Nanobody changes against a phage head-tail joining protein domain

The target was a phage head-tail joining protein domain-containing protein from Planctomycetota, or possibly one domain of it: MADLLEQAASWLGRMRNAHLARAVTYQRGGQSVDLSATLGSTDYQVADESGLTVQAVATDFLIAADRLVLDGIRTLPRPGDRIRLADGERVKVYEVLDLAGGGHFRPSDPYGQTLRIHTKQVDEES

Starting nanobody, numbered sequentially along the chain: EVQLVESGGGLVQAGGSLRLSCVASGITSSLYYMAWYRQPPGNERDWVATIMGDITDYADSVKGRFTVSRDNAKNTLYLQMNSLEPEDTATYYCWDYLRGIWGQGTLVTVSS

The predicted pose of the binder on its target:
């Protein structure tokens, strides 16, 4: 029997997604899947070209882990995967990247039902 | 306080095998969300493999040669490395996604 706290956390996550979620297309090579994602951010530090440490902000996409299915195979985010987000007439393109020392995704809840994927915008298309 | 300690690194000839271990101290049951990374000399840390629940995934450069696994009874994460190549030379780190911590690293040197 599932933990009552786990069931409540899952229900609350679904309620938030129903009201705040955006449709995105998750891409790896020639494969893609449409997902519902909530946007967030993660601060991190990176060395610039001169070696100085600067603050940067990753754009995070929170998705249901069991919906990340490519070519019929349940998978996990990889560096270099892309997420496309429609924003009016434009499409923003984000790339999954490793935050310097923070990995490229993490579970957003202790039960691993939601993944927080770290990205950087790399393009914008019309 | 939680710490991750890698071991099992060493010098090996190309074509050889090594098994790396990552032992979690202060944790008794939950290595569900773990990864291996490696840092080649003079380069940035690269993702190698992830284990999350029953799902494993691998960087293309190691797929078919490396296998990640865990033994929760021993609080230990493993990386079995077969058919080693000189390009696999690196310090290997384990990563705990849930707790956001790195191990100290274990050096693997593959000679031709």
């Amino acid at each position: 029997m599932a933990d009552l706290l786990e069931q409540a956390a899952s229900w609350l996550g679904r309620m938030r997604n129903a009201h705040l979620a955006r449709a995105v297309t998750y891409q790896r090579g020639g494969q893609s899947v449409d997902l519902s994602a909530t946007l967030g951010s993660t601060d991190y530090q990176v060395a610039d070209e001169s070696g100085l440490t600067v603050q940067a902000v990753a754009t995070d996409f929170l998705i249901a882990a069991d919906r990340l299915v490519l070519d019929g195979i349940r998978t996990l985010p990889r560096p270099g995967d892309r997420i496309r987000l429609a924003d009016g007439e434009r499409v923003k393109v984000y790339e999954v990247l490793d935050l310097a020392g923070g990995g490229h995704f993490r579970p957003s809840d202790p039960y691993g039902q939601t993944l927080r994927i770290h990205t950087k915008q790399v393009d914008e298309e019309s | 306080e939680v710490q991750l300690v890698e071991s099992g690194g060493g010098l090996v000839q190309a074509g050889g095998s090594l098994r790396l271990s990552c032992v979690a101290s202060g944790i008794t049951s939950s290595l569900y969300y773990m990864a291996w990374y490696r840092q080649p000399p003079g380069n940035e840390r690269d993702w190698v493999a992830t284990i999350m629940g029953d799902i494993t995934d691998y960087a293309d450069s190691v797929k078919g040669r490396f296998t990640v696994s865990r033994d929760n009874a021993k609080n230990t994460l493993y990386l079995q490395m077969n058919s080693l190549e000189p390009e696999d030379t690196a310090t290997y780190y384990c990563w705990d996604y849930l707790r956001g911590i790195w191990g100290q690293g274990t050096l693997v040197t593959v000679s031709s």

All structures and binding outcomes here came from computation, not experiment.

Round 1. The binder with Y to H at position 33 was predicted to bind more avidly than the starting design, and became the template for further changes. In CDR1, the tyrosine had rested on target P107 and G112 and hydrogen-bonded to the backbone of Y111 and G112. The smaller histidine kept P107 and bonded to the target's P110 backbone instead, while binder M52 also reached P107. A shorter ring may have fitted this loop more comfortably.

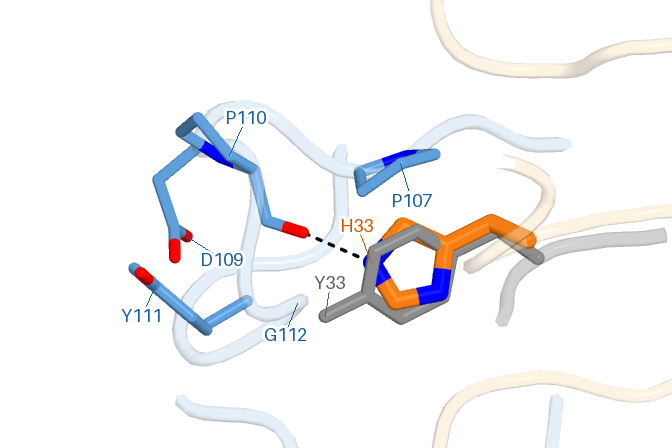
Y to H at position 33 beside target P107 and P110 to G112, with the old side chain gray, the new one orange and target residues blue. Throughout, dashed lines are the polar contacts of just the one model drawn; the text counts only contacts that most of the models share.

Round 2. With Y to V at position 97 and L to I at position 98, the binder ranked far below the template in predicted binding. These CDR3 residues had covered target F105, R106, P107 and P110. Valine only grazed F105 and R106, isoleucine made no lasting contact, and binder H33 lost its backbone hydrogen bond. Two adjacent side chains branching close to the backbone may have lacked the reach or shape for this surface.

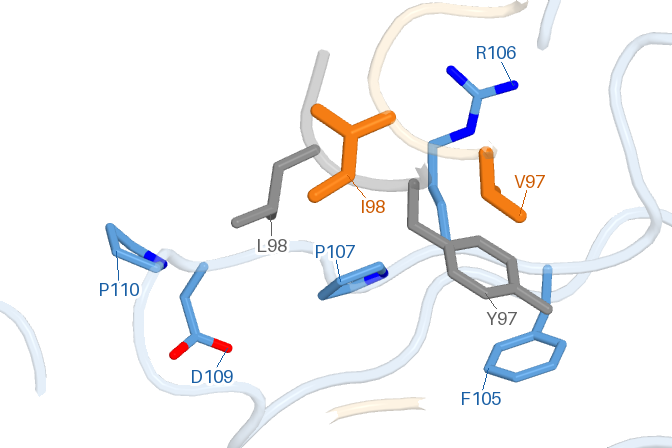
Y to V at position 97 and L to I at position 98, with target F105, R106, P107 and P110.

Round 3. The takeaway for Y to F at position 32 was that predicted binding held about steady. This CDR1 ring brushed target P110 before, and P110 and Y111 afterward, so its hydroxyl seemed to matter little. The template kept tyrosine.

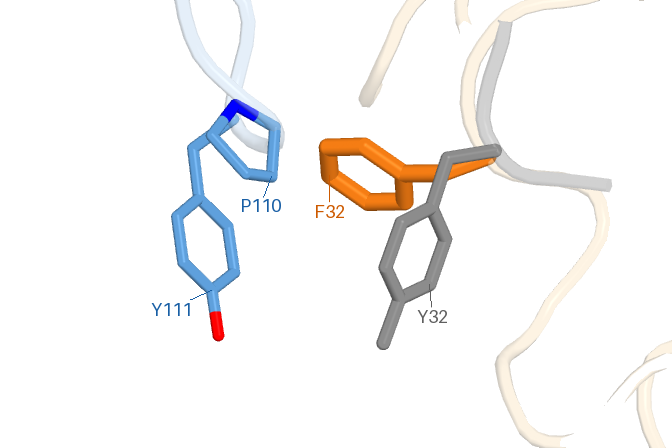
Y to F at position 32, near target P110 and Y111.

Round 4. Given I to L at position 55 and Y to L at position 97, the binder was expected to bind better, and both changes entered the template. In CDR2, L55 lay against target R74 and L76, as isoleucine had. L97 kept target F105 and P107 but let go of R106. Binder T50 gained target F105, and binder M52 gained target G112 and L115, suggesting that CDR2 had settled more closely. Neither change could be credited alone.

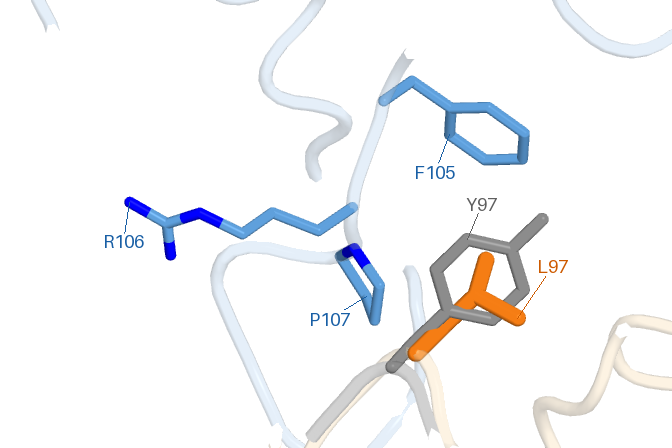
Y to L at position 97, facing target F105, R106 and P107.

Round 5. Changing L to I at position 97 probably left the binder holding the target less tightly in the model, so leucine stayed. Isoleucine retained target F105 and P107 and even added R106, so the contacts did not explain the drop.

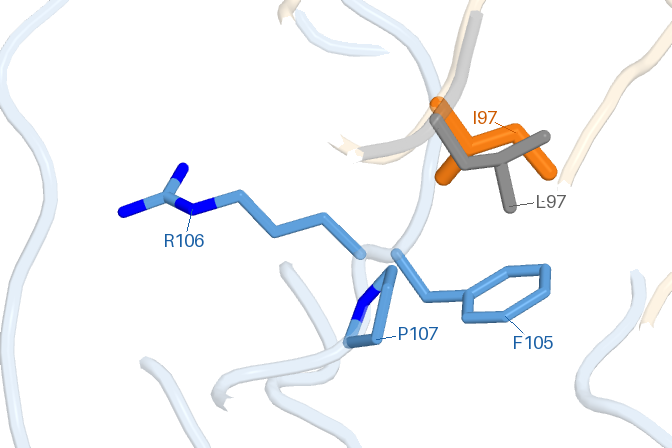
L to I at position 97, with target F105, R106 and P107.

Round 6. The binder with H to I at position 33, D to E at position 57 and W to T at position 95 was predicted to bind more avidly than the template, and replaced it. In CDR2, D57 had paired with target R78. Glutamate, one methylene longer, formed salt bridges with both R28 and R78, hydrogen-bonded to T75 and leaned on L76. The backbone of binder Y58 also bonded to target R78. I33 kept target P107 without histidine's hydrogen bond, while T95 gave up target G102, which binder W102 picked up. Binder M52 and L97 loosened from target F105, and L97 from P107 too. The glutamate network was a plausible source of the gain, although all three changes arrived together.

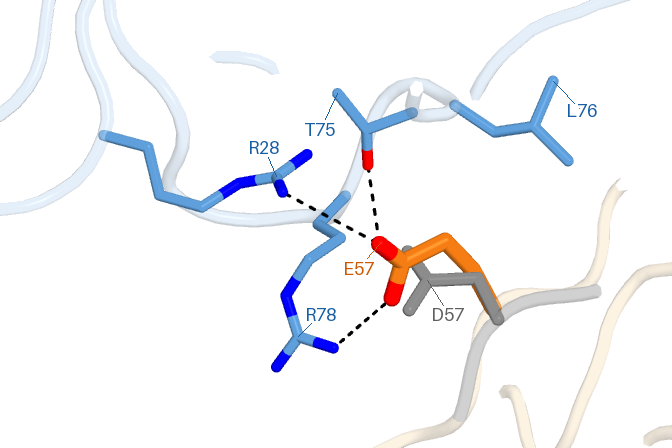
D to E at position 57, among target R28, T75, L76 and R78.

Round 7. With Y to T at position 32, T to I at position 50 and R to I at position 99, the design ranked below the template as a predicted binder. T32 stayed against target Y111 and added a hydrogen bond to the P110 backbone. In CDR2, I50 kept target F105 but lost L76, and position 99 had no stable contact either way. Losing L76 may have hurt, but that effect was not isolated.

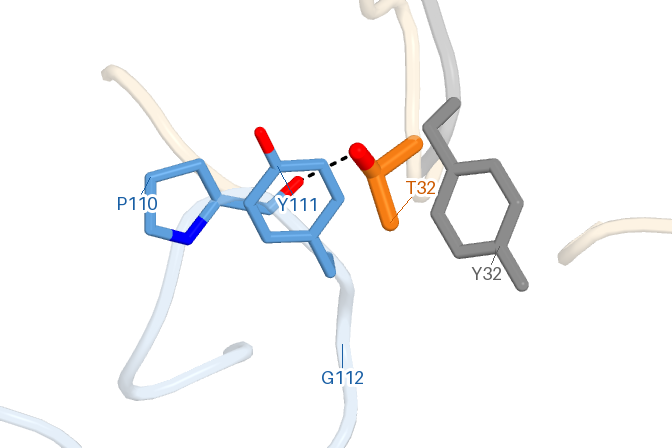
Y to T at position 32, beside target P110, Y111 and G112.

Round 8. For E to T at position 57 and R to W at position 99, the upshot was that computed binding deteriorated. Short, neutral threonine kept only target L76, giving up the salt bridges to R28 and R78 and the bond to T75. W99 found no steady partner. New hydrogen bonds from binder Y37 to target H104 apparently could not make up for the missing carboxylate.

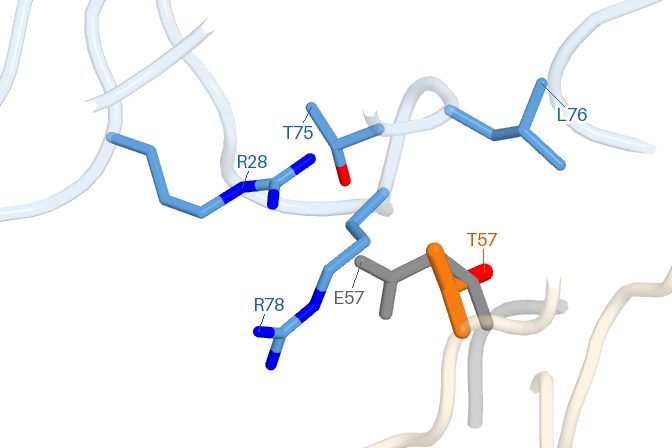
E to T at position 57, with target R28, T75, L76 and R78.

Round 9. Given L to V at position 55, L to V at position 97 and L to K at position 98, the binder was expected to bind worse than the template. V55 added target T75 to R74 and L76, V97 settled against target R106, and K98 kept target P107 and P110. The contacts offered no clear cause, though a lysine over nonpolar proline rings may have been a poor substitute for leucine.

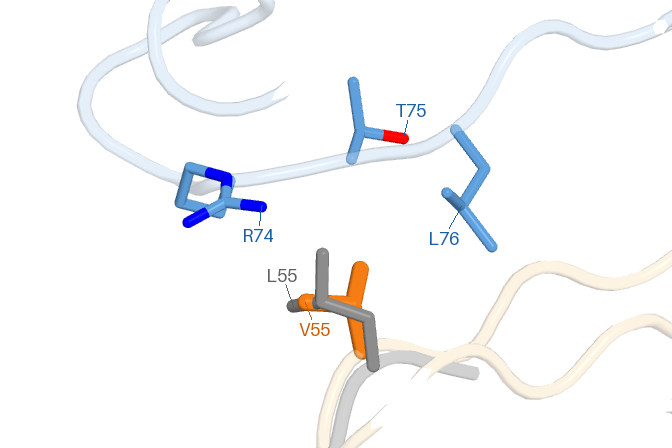
L to V at position 55, beside target R74, T75 and L76.

Round 10. Changing Y to G at position 32 and L to D at position 55 left the binder with far weaker predicted binding than the template. Y32 had rested on target Y111, and L55 on target R74 and L76. The variant could not be placed reliably on the target, so its contacts were unknown. Removing the ring, or putting a charge beside hydrophobic L76, could each have been costly.

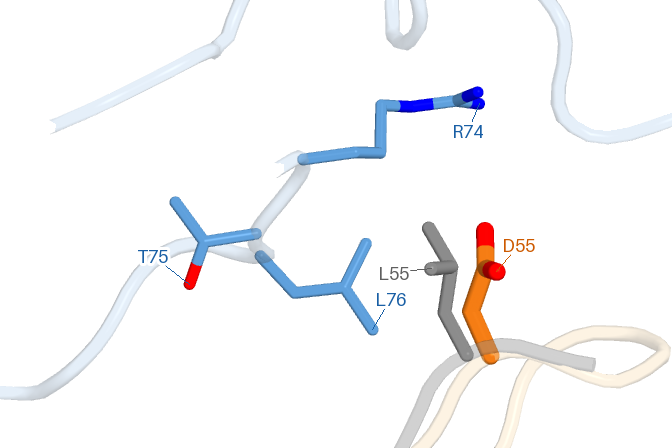
L to D at position 55, with target R74, T75 and L76.

Round 11. The binder with T to G at position 56, Y to S at position 58 and L to I at position 97 was predicted to bind less avidly than the template. G56 skimmed target L76, S58 preserved the backbone bond to target R78, and I97 pressed on target R106, which leucine had only brushed. Glycine may have loosened CDR2, and isoleucine at 97 had already fared worse alone in round 5.

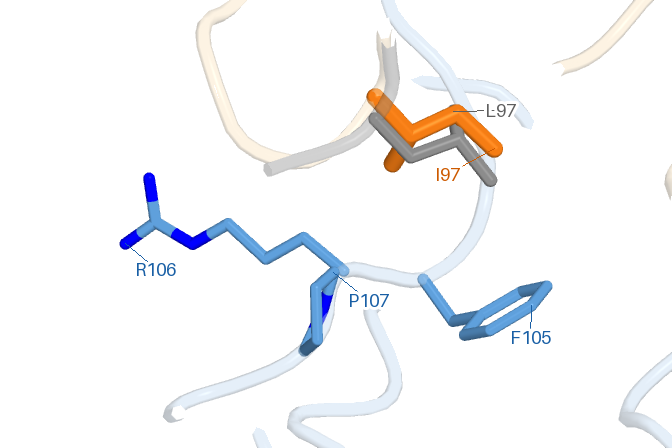
L to I at position 97, near target F105, R106 and P107.

Round 12. With I to W at position 33, Y to E at position 58 and G to Y at position 100, predicted binding fell far below the template's. Tryptophan spread from target P107 onto F105, G112 and L115. E58 kept the backbone bond to target R78, and Y100 in CDR3 reached target R106. The added contacts did not account for the loss. Bulk at 33 or the removal of a flexible glycine may have strained the loops.

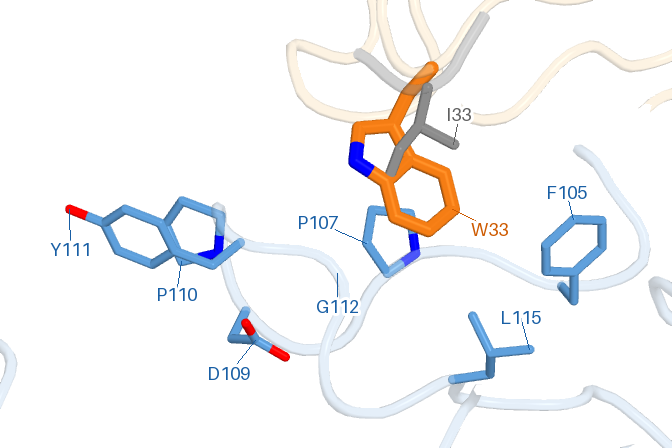
I to W at position 33, among target F105, P107, G112 and L115.

Round 13. The takeaway for E to L at position 57 was that predicted binding deteriorated from the template. Leucine still lay on target L76 and R78, but could neither pair with the arginines nor hydrogen-bond to T75. This single change was the clearest sign that the carboxylate mattered beyond simply filling space.

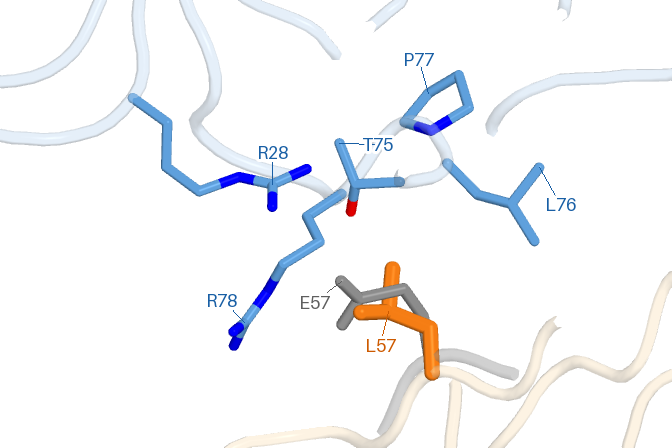
E to L at position 57, with target R28, T75, L76 and R78.

Round 14. Given T to L at position 56, the binder was expected to bind worse than the template. Neither residue held a target contact, but its neighbors suffered: binder E57 lost its salt bridge to target R28 and its packing against R78, and binder Y58 lost its backbone bond. Binder Y37 and L97 gained contacts with target H104 and F105, respectively. The cost was probably indirect, through the positioning of CDR2.

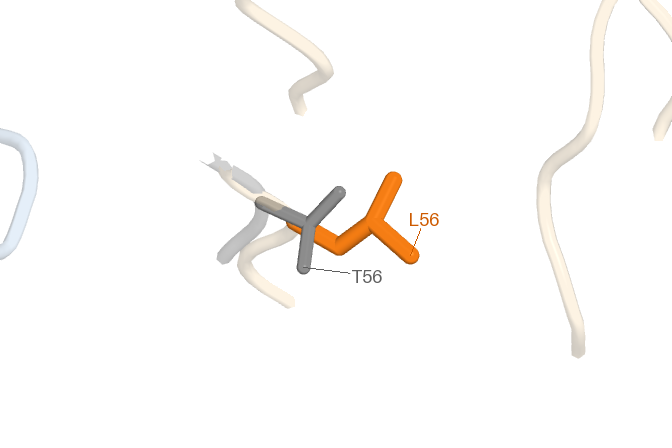
T to L at position 56, with no target residue near enough to draw.

Round 15. Changing L to F at position 97 probably left the modelled binder gripping less tightly than the template. Leucine had lightly touched target F105, R106 and P107, whereas the ring sat on G103 and F105. Binder Y58 lost its backbone bond to target R78, hinting that bulk in CDR3 shifted the fit elsewhere.

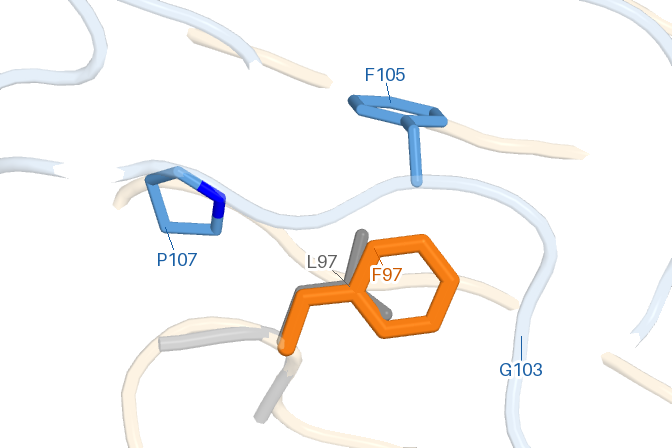
L to F at position 97, beside target G103, F105 and P107.

Round 16. The binder with I to M at position 33, E to A at position 57 and L to T at position 97 was predicted to bind less avidly than the template. M33 added target F105 and T97 met target R106, but A57 retained only target L76. Binder T50 and W102 also lost target L76 and G102, respectively. The result fitted the other removals of glutamate at 57, though the accompanying changes could have contributed.

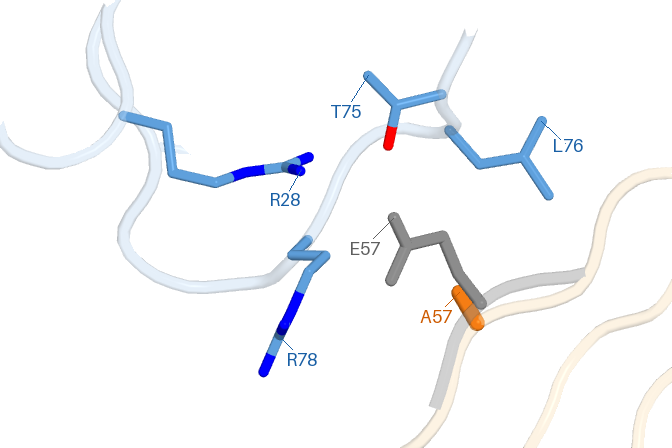
E to A at position 57, with target R28, T75, L76 and R78.

Round 17. With Y to M at position 32 and L to D at position 98, the binder ranked far below the template in predicted binding. M32 touched target P110 as well as Y111. The new aspartate kept target P107 but lost P110, and binder Y58 lost its backbone bond, although binder Y37 and W102 gained hydrogen bonds. Stripping water from a carboxylate beside a proline ring was a plausible penalty, but was not tested alone.

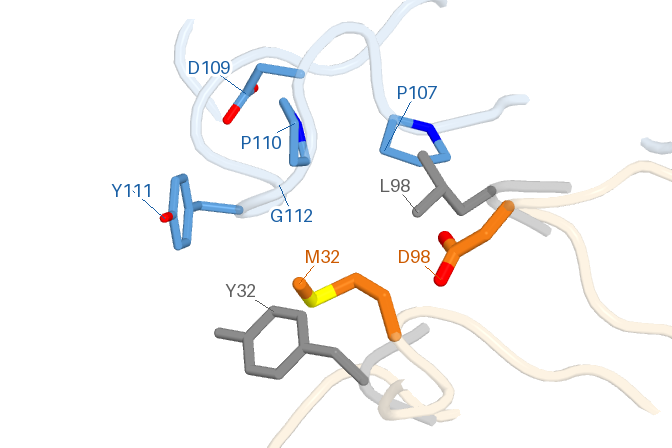
Y to M at position 32 and L to D at position 98, near target P107, P110 and Y111.

The best design was the template from round 6, carrying I33, L55, E57, T95 and L97. It was predicted to bind far better than the start, with a confidently modelled interface: EVQLVESGGGLVQAGGSLRLSCVASGITSSLYIMAWYRQPPGNERDWVATIMGDLTEYADSVKGRFTVSRDNAKNTLYLQMNSLEPEDTATYYCTDLLRGIWGQGTLVTVSS

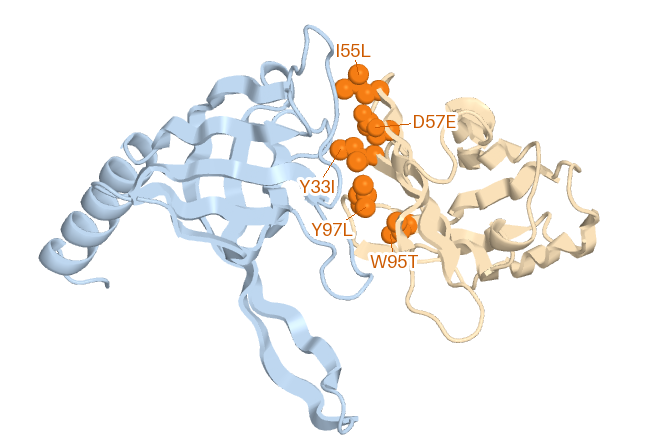
The final complex, with the target pale blue, the binder pale orange and side chains that differ from the start as orange spheres.

Overall, the predictions favored an acidic anchor beside moderately sized nonpolar side chains. The anchor was glutamate at binder position 57, reaching target R28, T75 and R78, with framework D60 also pairing with R78. Binder T50, M52 and L55 gathered around target L76, while binder I33 and L98 covered target P107, with L98 extending to P110. Leucine was preferred at 97 despite its light contact, and either tyrosine or phenylalanine served at 32 when compared. Framework Y37, R45, W47 and W102 met target G101 to H104, but were never varied.

The predictions argued against removing the charge at 57, replacing its neighbor T56, or putting β-branched residues or phenylalanine at 97. Designs with aspartate at 55, a charge at 98 or tryptophan at 33 also fared poorly, though always alongside other changes. Extra contacts alone were an unreliable guide to better predicted binding.